Sequential substitutions in an antibody Fv directed at a cupin domain-containing protein

The target was a cupin domain-containing protein from a Chloroflexota bacterium, possibly one domain of a longer protein. The binder was an antibody Fv, made of a heavy chain variable domain (HC) and a light chain variable domain (LC). All structures and binding effects described here were computed; none was measured in a laboratory. Residues are numbered sequentially along each chain as shown, not by an antibody numbering scheme.

Target sequence: MTGSNERLETSAWINPRQIAAAANVNGAVWSLTSSDLNMNVVVISADTPIQRHLNREVDVVVIAVAGEGIVLVDEDEYRLNPQEVLVIPVGAWRSVRPAGTSFSYMTIHRRRAGLWPTRKQ

Starting design: VH: QVQLVQSGSEVKKPGASVKVSCKASGYDFKKSTISWVRQAPGQGLEWMGWIHILAGVTKYGNNLQGRVTVTTDTSTATAYMEVRSLTSDDTAVYYCARMGTPQLILTRTVWGQGTLVTVSS VL: DVVMTQSPLSLPVTLGQPASISCRSSQSLLTTDGSNLLNWFQQRPGQSPRRLIYKASERDSGVPDRFSGSGSGTTFTLKISRVEAEDVGIYYCMQNYQWPLTFGQGTKVEIK

The starting design met the target mainly through CDR-H3, CDR-L1 and CDR-L2. The site was strongly charged. Target strands supplied Ile70, Asp76, Glu77, Tyr78, Arg79 and Arg97, and neighboring loops supplied Glu68, Glu75, Ala99 and Gly100. In CDR-H3, the backbones of HC Gln103 and HC Ile105 hydrogen-bonded with the backbones of target Arg79 and Glu77. HC Leu104 lay against target Tyr78, while HC Thr107 and HC Arg108 both engaged target Glu75, the latter through a salt bridge. In CDR-L1, LC Asp33 formed salt bridges with target Arg79 and Arg97, LC Thr31 hydrogen-bonded to Arg79, and LC Thr32 hydrogen-bonded to Glu68. In CDR-L2, LC Lys55 paired with target Glu77 but also sat near the two arginines, whose charge it shares. Each step below changed the running best, which at first was this design.

The first step combined three substitutions: aspartate in place of HC Pro102, tyrosine in place of HC Gln103, and tyrosine in place of LC Asp33. Pro102 had only grazed target Arg79, and Gln103 had held Arg79 through its backbone. Asp33 had bridged Arg79 and Arg97 and touched Ile70 and Ala99, with Glu77 close by. Together, the substitutions likely disfavored complex formation, and by a large margin, so the starting design remained the running best. The variant had no reliably modelled placement, so its new contacts cannot be described. One plausible factor is that uncharged tyrosine could not replace the salt bridges of Asp33, but the three effects were not separated.

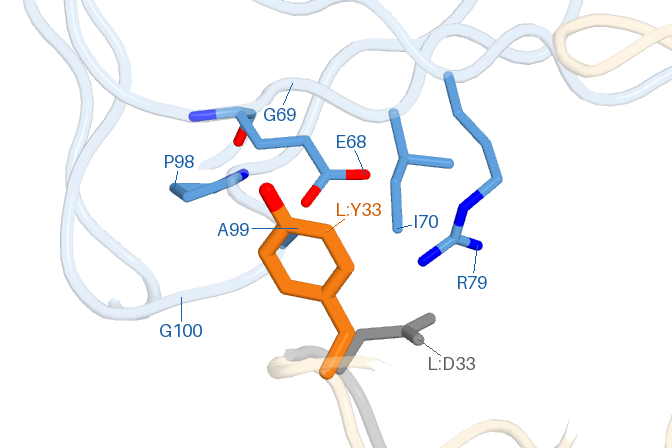
Tyrosine in place of LC Asp33, laid onto the earlier design's pose, with the old side chain gray, the new one orange and target residues including Ile70, Arg79 and Ala99 blue. The close-ups each come from a single predicted structure, whose polar contacts are dashed; a bond that most other predictions lack is treated as absent in the text.

The next step placed serine at three light chain positions, replacing LC Thr32 and LC Asn36 in CDR-L1 and LC Asp60 in CDR-L2. Thr32 hydrogen-bonded to target Glu68; the other two had no steady contact with the target. In the computational screen, this set was predicted to leave binding about unchanged, and it was not carried forward. Ser32 kept the hydrogen bond to Glu68, probably because serine retains threonine's hydroxyl group. Ser36 and Ser60 still made no steady contact. Elsewhere, HC Lys31 now touched target Pro89, while LC Asp33 lost its salt bridge with Arg97.

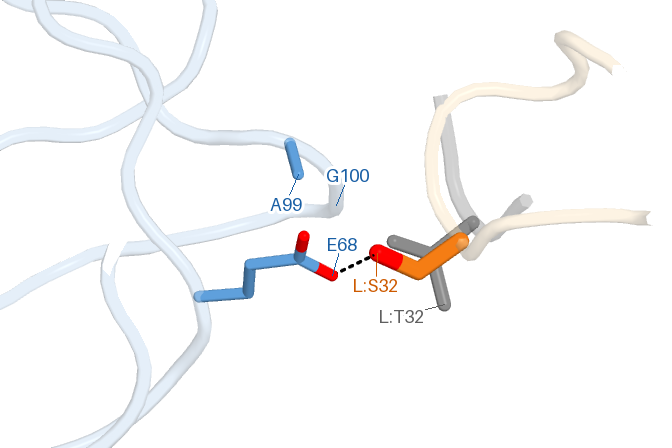
Serine in place of LC Thr32, shown with target Glu68, Ala99 and Gly100.

Two polar positions were then changed together: asparagine in place of HC Thr107 in CDR-H3, and aspartate in place of LC Thr31 in CDR-L1. Thr107 had hydrogen-bonded to and lain against target Glu75, and Thr31 had done the same with target Arg79. Note: this pair was expected to weaken the complex with the target greatly, and the running best stayed as it was. No dependable pose was available for the variant. The earlier contacts do not explain the result, since an aspartate near Arg79 might have been expected to attract it, and the pair leaves open which substitution mattered.

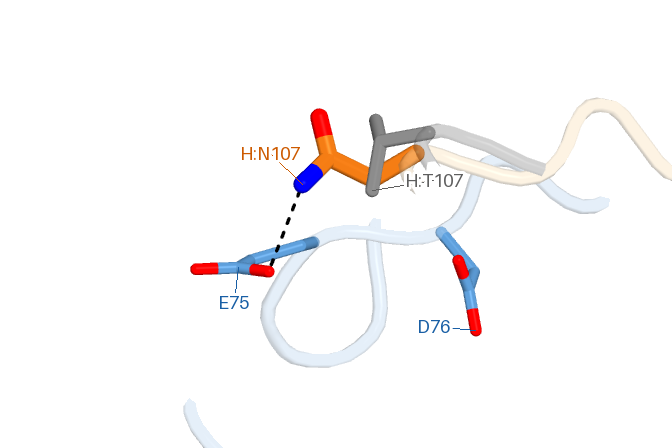
Asparagine in place of HC Thr107, shown with target Glu75 and Asp76.

A single substitution followed in CDR-H3, phenylalanine in place of HC Leu104. The leucine had rested against target Tyr78, one nonpolar side chain against an aromatic one. Phenylalanine here likely disfavored complex formation, with a large predicted loss, and leucine was retained. The new side chain could not be placed with confidence. Because phenylalanine is also nonpolar, its greater bulk and flat ring are the likelier problem, which would suggest limited room beside Tyr78.

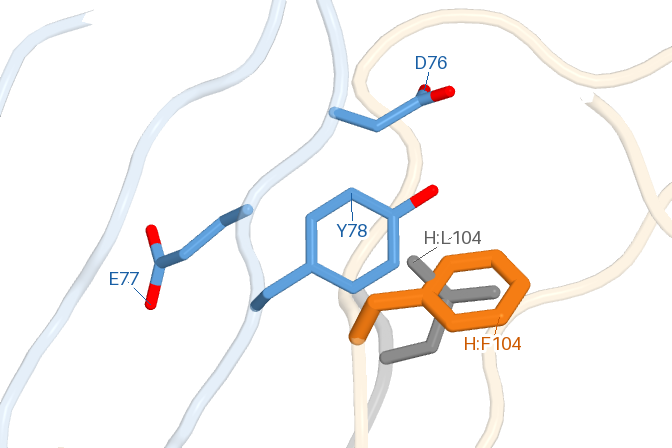
Phenylalanine in place of HC Leu104, shown with target Asp76, Glu77 and Tyr78.

Serine in place of HC Ala55, in CDR-H2, was next paired with leucine in place of LC Thr32, in CDR-L1. Ala55 had no steady contact with the target, while Thr32 hydrogen-bonded to Glu68. In the computational screen, the pair was predicted to strengthen binding, and it became the running best. Ser55 still made no steady contact. Leu32 gave up the hydrogen bond and lay against target Ala99, a nonpolar pairing that may have helped. The gain came despite the loss of LC Thr31's contacts with Arg79, and the share owed to Ser55 is unknown.

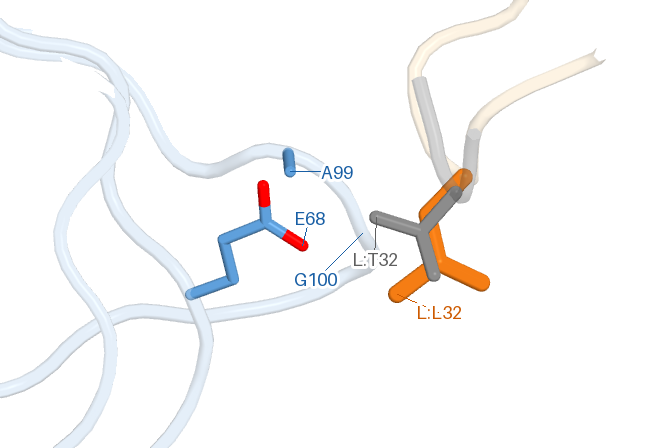
Leucine in place of LC Thr32, shown with target Glu68, Ala99 and Gly100.

At the end of the CDR-H3 contact region, lysine was tested in place of HC Arg108. In the running best this arginine had only slight contact with target Glu75. Note: the substitution was expected to leave the complex with the target about unchanged, and arginine was kept. Lys108 made no steady contact, while LC Thr31 regained its hydrogen bond to Arg79. The small effect probably reflects how little Arg108 was contributing, together with the positive charge shared by both residues.

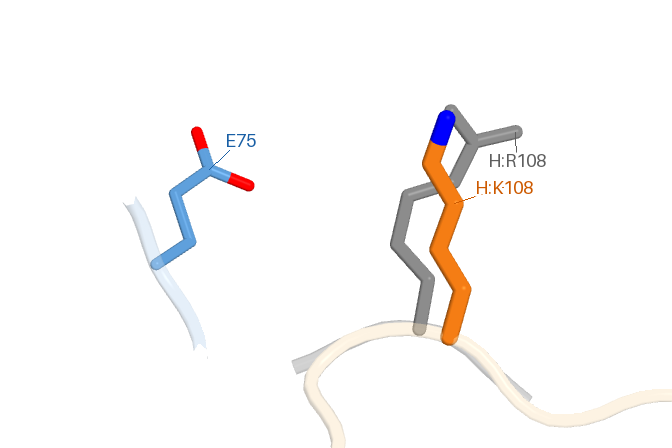
Lysine in place of HC Arg108, shown with target Glu75.

The screen then returned to CDR-L1 with glycine in place of LC Leu32, the residue that lay against target Ala99. This substitution likely disfavored complex formation, to a plain but not extreme degree, and Leu32 stayed in the running best. Gly32 came only marginally near Ala99 and Gly100, and LC Asp33 now sat close to the like-charged Glu77. The likely reason is the loss of leucine's nonpolar side chain, which glycine cannot replace.

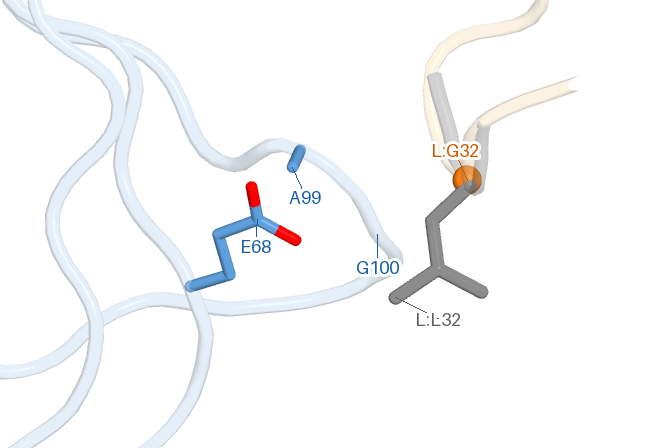
Glycine in place of LC Leu32, shown with target Glu68, Ala99 and Gly100.

Next door, glutamate was placed at LC Asp33. The aspartate touched target Ile70 and Ala99, formed salt bridges with Arg79 and Arg97, and shared a backbone-to-backbone hydrogen bond with Ala99. In the computational screen, glutamate was predicted to weaken binding severely, and aspartate was retained. Glu33 kept most of these contacts but lost the salt bridge with Arg97 and came close to the like-charged Glu77. LC Leu32 also lost its contact with Ala99. Since the charge was unchanged, the extra length of glutamate is the probable cause.

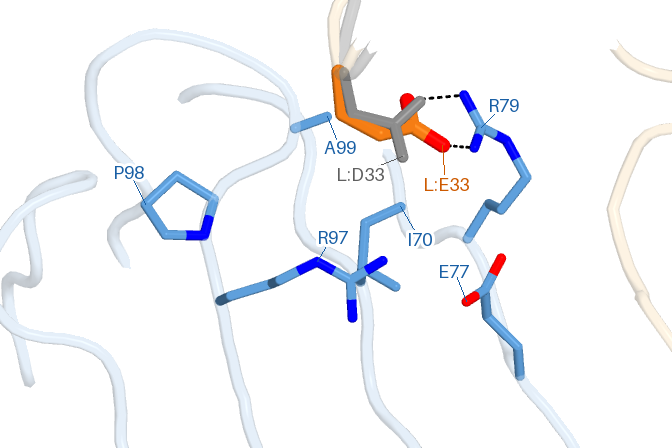
Glutamate in place of LC Asp33, shown with target residues including Glu77, Arg79, Arg97 and Ala99.

Three CDR-H3 substitutions were then combined: lysine in place of HC Arg98, arginine in place of HC Ile105, and arginine in place of HC Leu106. Arg98 and Leu106 had each made only marginal contact with target Asp76. Ile105 had lain against Glu77 and paired with it backbone to backbone. Note: the combination was expected to weaken the complex with the target greatly, and it was not carried forward. No trustworthy pose was obtained. Charge alone does not account for this, because arginine should be attracted to acidic Asp76 and Glu77, and the separate effects remain unknown.

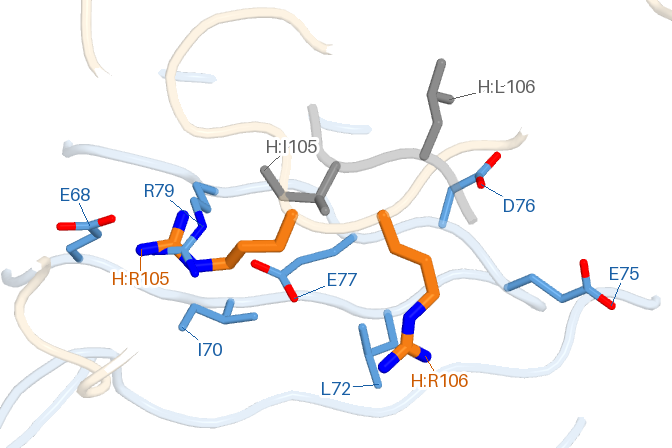
Arginine in place of HC Ile105 and HC Leu106, laid onto the earlier design's pose, with target residues including Asp76, Glu77 and Arg79.

Glycine in place of HC Ile105 was next joined with tyrosine in place of LC Ser35, in CDR-L1. Ile105 made the Glu77 contacts just described, and Ser35 hydrogen-bonded to target Arg79. The pair likely disfavored complex formation, again by a large margin, and the running best was unchanged. The variant's interface could not be modelled reliably. Glycine removes the isoleucine side chain and tyrosine adds considerable bulk, so either change could have contributed.

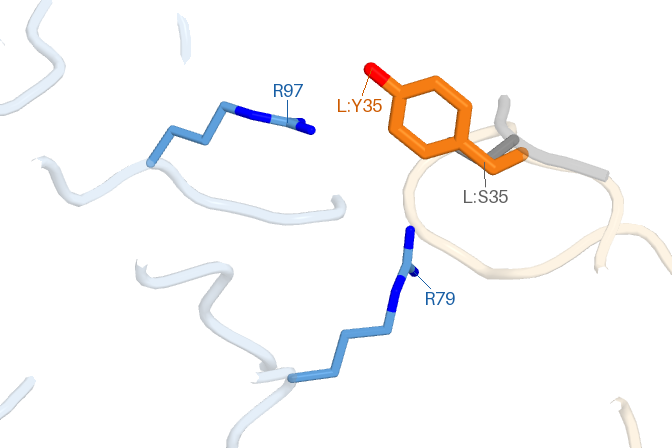
Tyrosine in place of LC Ser35, laid onto the earlier design's pose, with target Arg79 and Arg97.

Histidine in place of HC Leu106 was then tested together with glycine in place of LC Leu32. Leu106 had only slight contact with target Asp76, and Leu32 lay against Ala99. In the computational screen, the pair was predicted to weaken binding, and it was not adopted. His106 gained a backbone-to-backbone hydrogen bond with Glu77, but HC Thr107 lost its hydrogen bonds to Glu75 and Asp76. Gly32 made only faint contact with Glu68, Ala99 and Gly100. Glycine at position 32 had been predicted to be harmful by itself, so it may account for the loss; the role of histidine is unresolved.

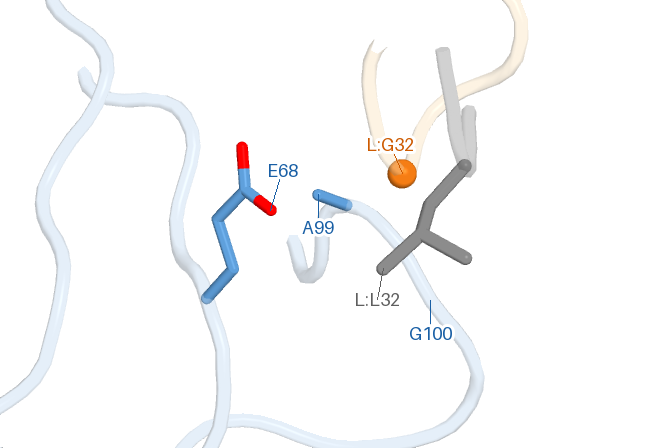
Glycine in place of LC Leu32, shown with target Glu68, Ala99 and Gly100.

The following step used serine in place of HC Thr107 and phenylalanine in place of LC Leu32. Thr107 hydrogen-bonded to and lay against target Glu75, and its backbone hydrogen-bonded to Asp76. Leu32 was in contact with Ala99. Note: this pair was expected to leave the complex with the target about unchanged, and the running best was kept. Ser107 preserved the contact with Glu75 and the backbone hydrogen bond, and its hydroxyl-bearing side chain now bonded to Asp76 instead of Glu75. Phe32 lay against Glu68 rather than Ala99. The similar size and polarity of serine and threonine may explain why position 107 tolerated the exchange.

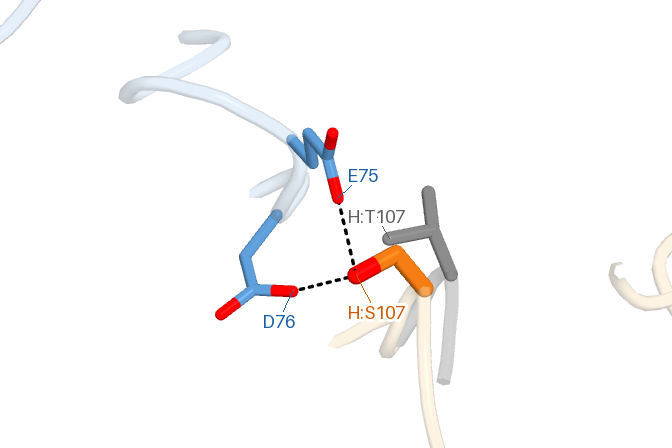
Serine in place of HC Thr107, shown with target Glu75 and Asp76.

Three substitutions came next: alanine in place of HC Thr107, valine in place of LC Leu30 in CDR-L1, and serine in place of LC Asp60 in CDR-L2. Thr107 had the contacts with Glu75 and Asp76 described above, while Leu30 and Asp60 had no steady contact with the target. Together they likely favored complex formation, a plain predicted improvement, and all three entered the running best. Ala107 lost the side-chain hydrogen bond to Glu75 but kept its packing there and its backbone hydrogen bond to Asp76. Val30 and Ser60 remained without steady contacts, and LC Thr31 regained its contacts with Arg79. The side-chain hydrogen bond therefore appeared dispensable, though the source of the gain was not isolated.

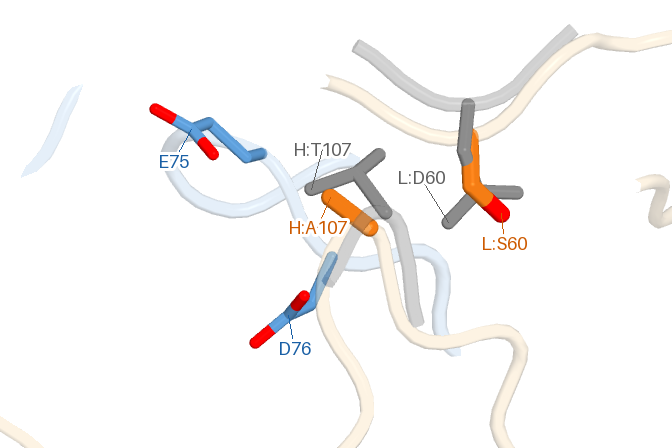
Alanine in place of HC Thr107 and serine in place of LC Asp60, shown with target Glu75 and Asp76.

In CDR-H1, tyrosine was substituted for HC Lys31, which had no steady contact with the target in the running best. In the computational screen, this single substitution was predicted to strengthen binding, and Tyr31 was carried forward. The new residue made no steady contact either, so the modelled contacts do not explain the improvement.

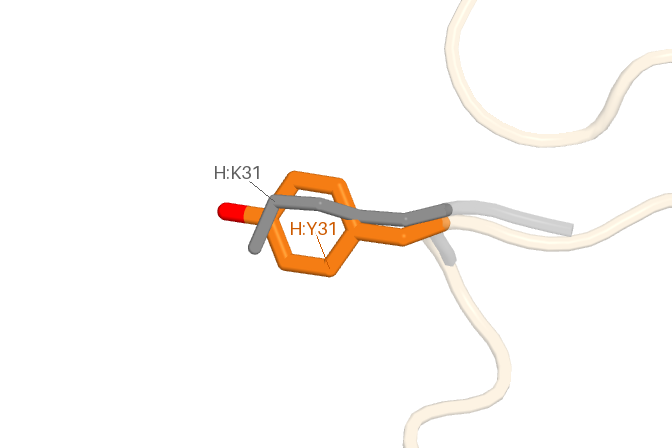
Tyrosine in place of HC Lys31, with no target residue close enough to be drawn.

Phenylalanine in place of HC Leu104 was then combined with glycine in place of HC Ala107 and phenylalanine in place of LC Leu32. Leu104 lay against target Tyr78, Ala107 against Glu75 with its backbone bonded to Asp76, and Leu32 against Ala99 and Gly100. Note: the combination was expected to weaken the complex with the target greatly, and the running best stood. Its pose was too uncertain to read. Phenylalanine at position 104 had been predicted to be just as harmful alone, so it could be sufficient to explain the result.

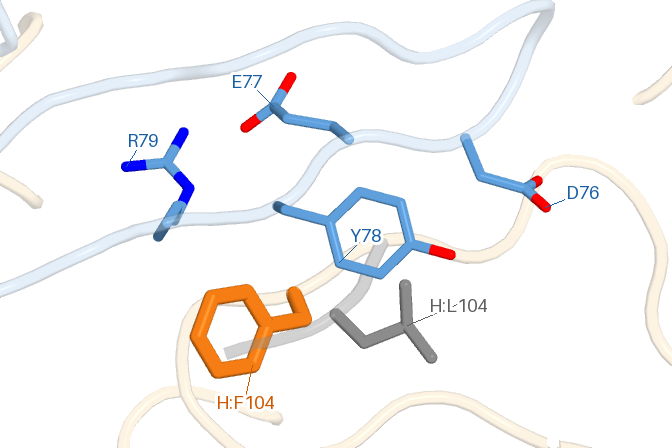
Phenylalanine in place of HC Leu104, laid onto the earlier design's pose, with target Asp76, Glu77, Tyr78 and Arg79.

Another CDR-H3 set placed threonine at HC Pro102, glutamine at HC Leu106 and methionine at HC Ala107. Pro102 and Leu106 had only minor contact with target Arg79 and Asp76, respectively, while Ala107 kept its packing on Glu75 and its backbone bond to Asp76. This set likely disfavored complex formation, with a large predicted loss, and was not carried forward. No new contacts could be assigned with confidence. Methionine's greater size at position 107 is one possible cause, but the three substitutions were not tested apart.

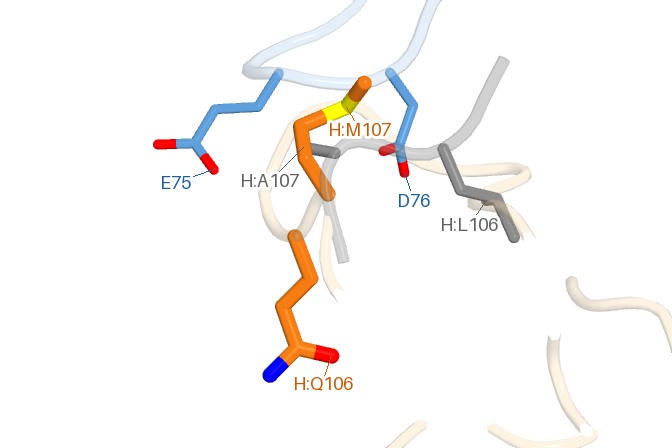
Methionine in place of HC Ala107 and glutamine in place of HC Leu106, laid onto the earlier design's pose, with target Glu75 and Asp76.

The best design overall was therefore the one completed by Tyr31 in HC. It also carried Ser55 and Ala107 in HC, and Val30, Leu32 and Ser60 in LC. It was predicted to be far better than the starting design, with a confidently modelled interface.

Best design: VH: QVQLVQSGSEVKKPGASVKVSCKASGYDFKYSTISWVRQAPGQGLEWMGWIHILSGVTKYGNNLQGRVTVTTDTSTATAYMEVRSLTSDDTAVYYCARMGTPQLILARTVWGQGTLVTVSS VL: DVVMTQSPLSLPVTLGQPASISCRSSQSLVTLDGSNLLNWFQQRPGQSPRRLIYKASERSSGVPDRFSGSGSGTTFTLKISRVEAEDVGIYYCMQNYQWPLTFGQGTKVEIK

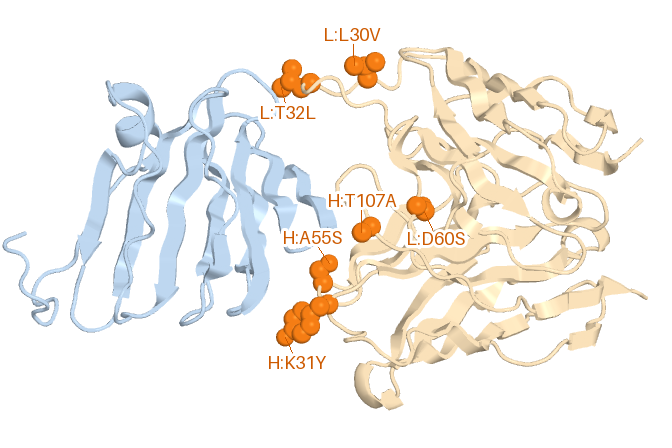
The whole final complex, with the target pale blue, the binder pale orange and the side chains that differ from the start shown as orange spheres.

For this target, the predictions favor a CDR-H3 that pairs through its backbone with Glu77 and Arg79, as HC Ile105 and HC Gln103 did. At HC position 104 they favor leucine against Tyr78; phenylalanine is best avoided. Position 107 favors a small side chain: alanine was part of an improvement and serine part of a neutral pair, while asparagine, glycine and methionine appeared only in combinations that fared far worse.

In the light chain, the clearest requirement is aspartate at position 33, placed between Arg79 and Arg97. Even glutamate, with the same charge, was predicted to be much worse. At position 32, leucine suits the nonpolar surface at Ala99, and glycine should be avoided. LC Thr31, Ser35 and Lys55 complete the modelled contacts with Arg79 and Glu77, though none was tested alone. Replacing HC Ile105 or LC Ser35 also looks risky, with the doubt that those changes were always made in company. Finally, HC Tyr31 shows that a predicted gain can come from a residue with no steady target contact, so contacts alone are an incomplete guide.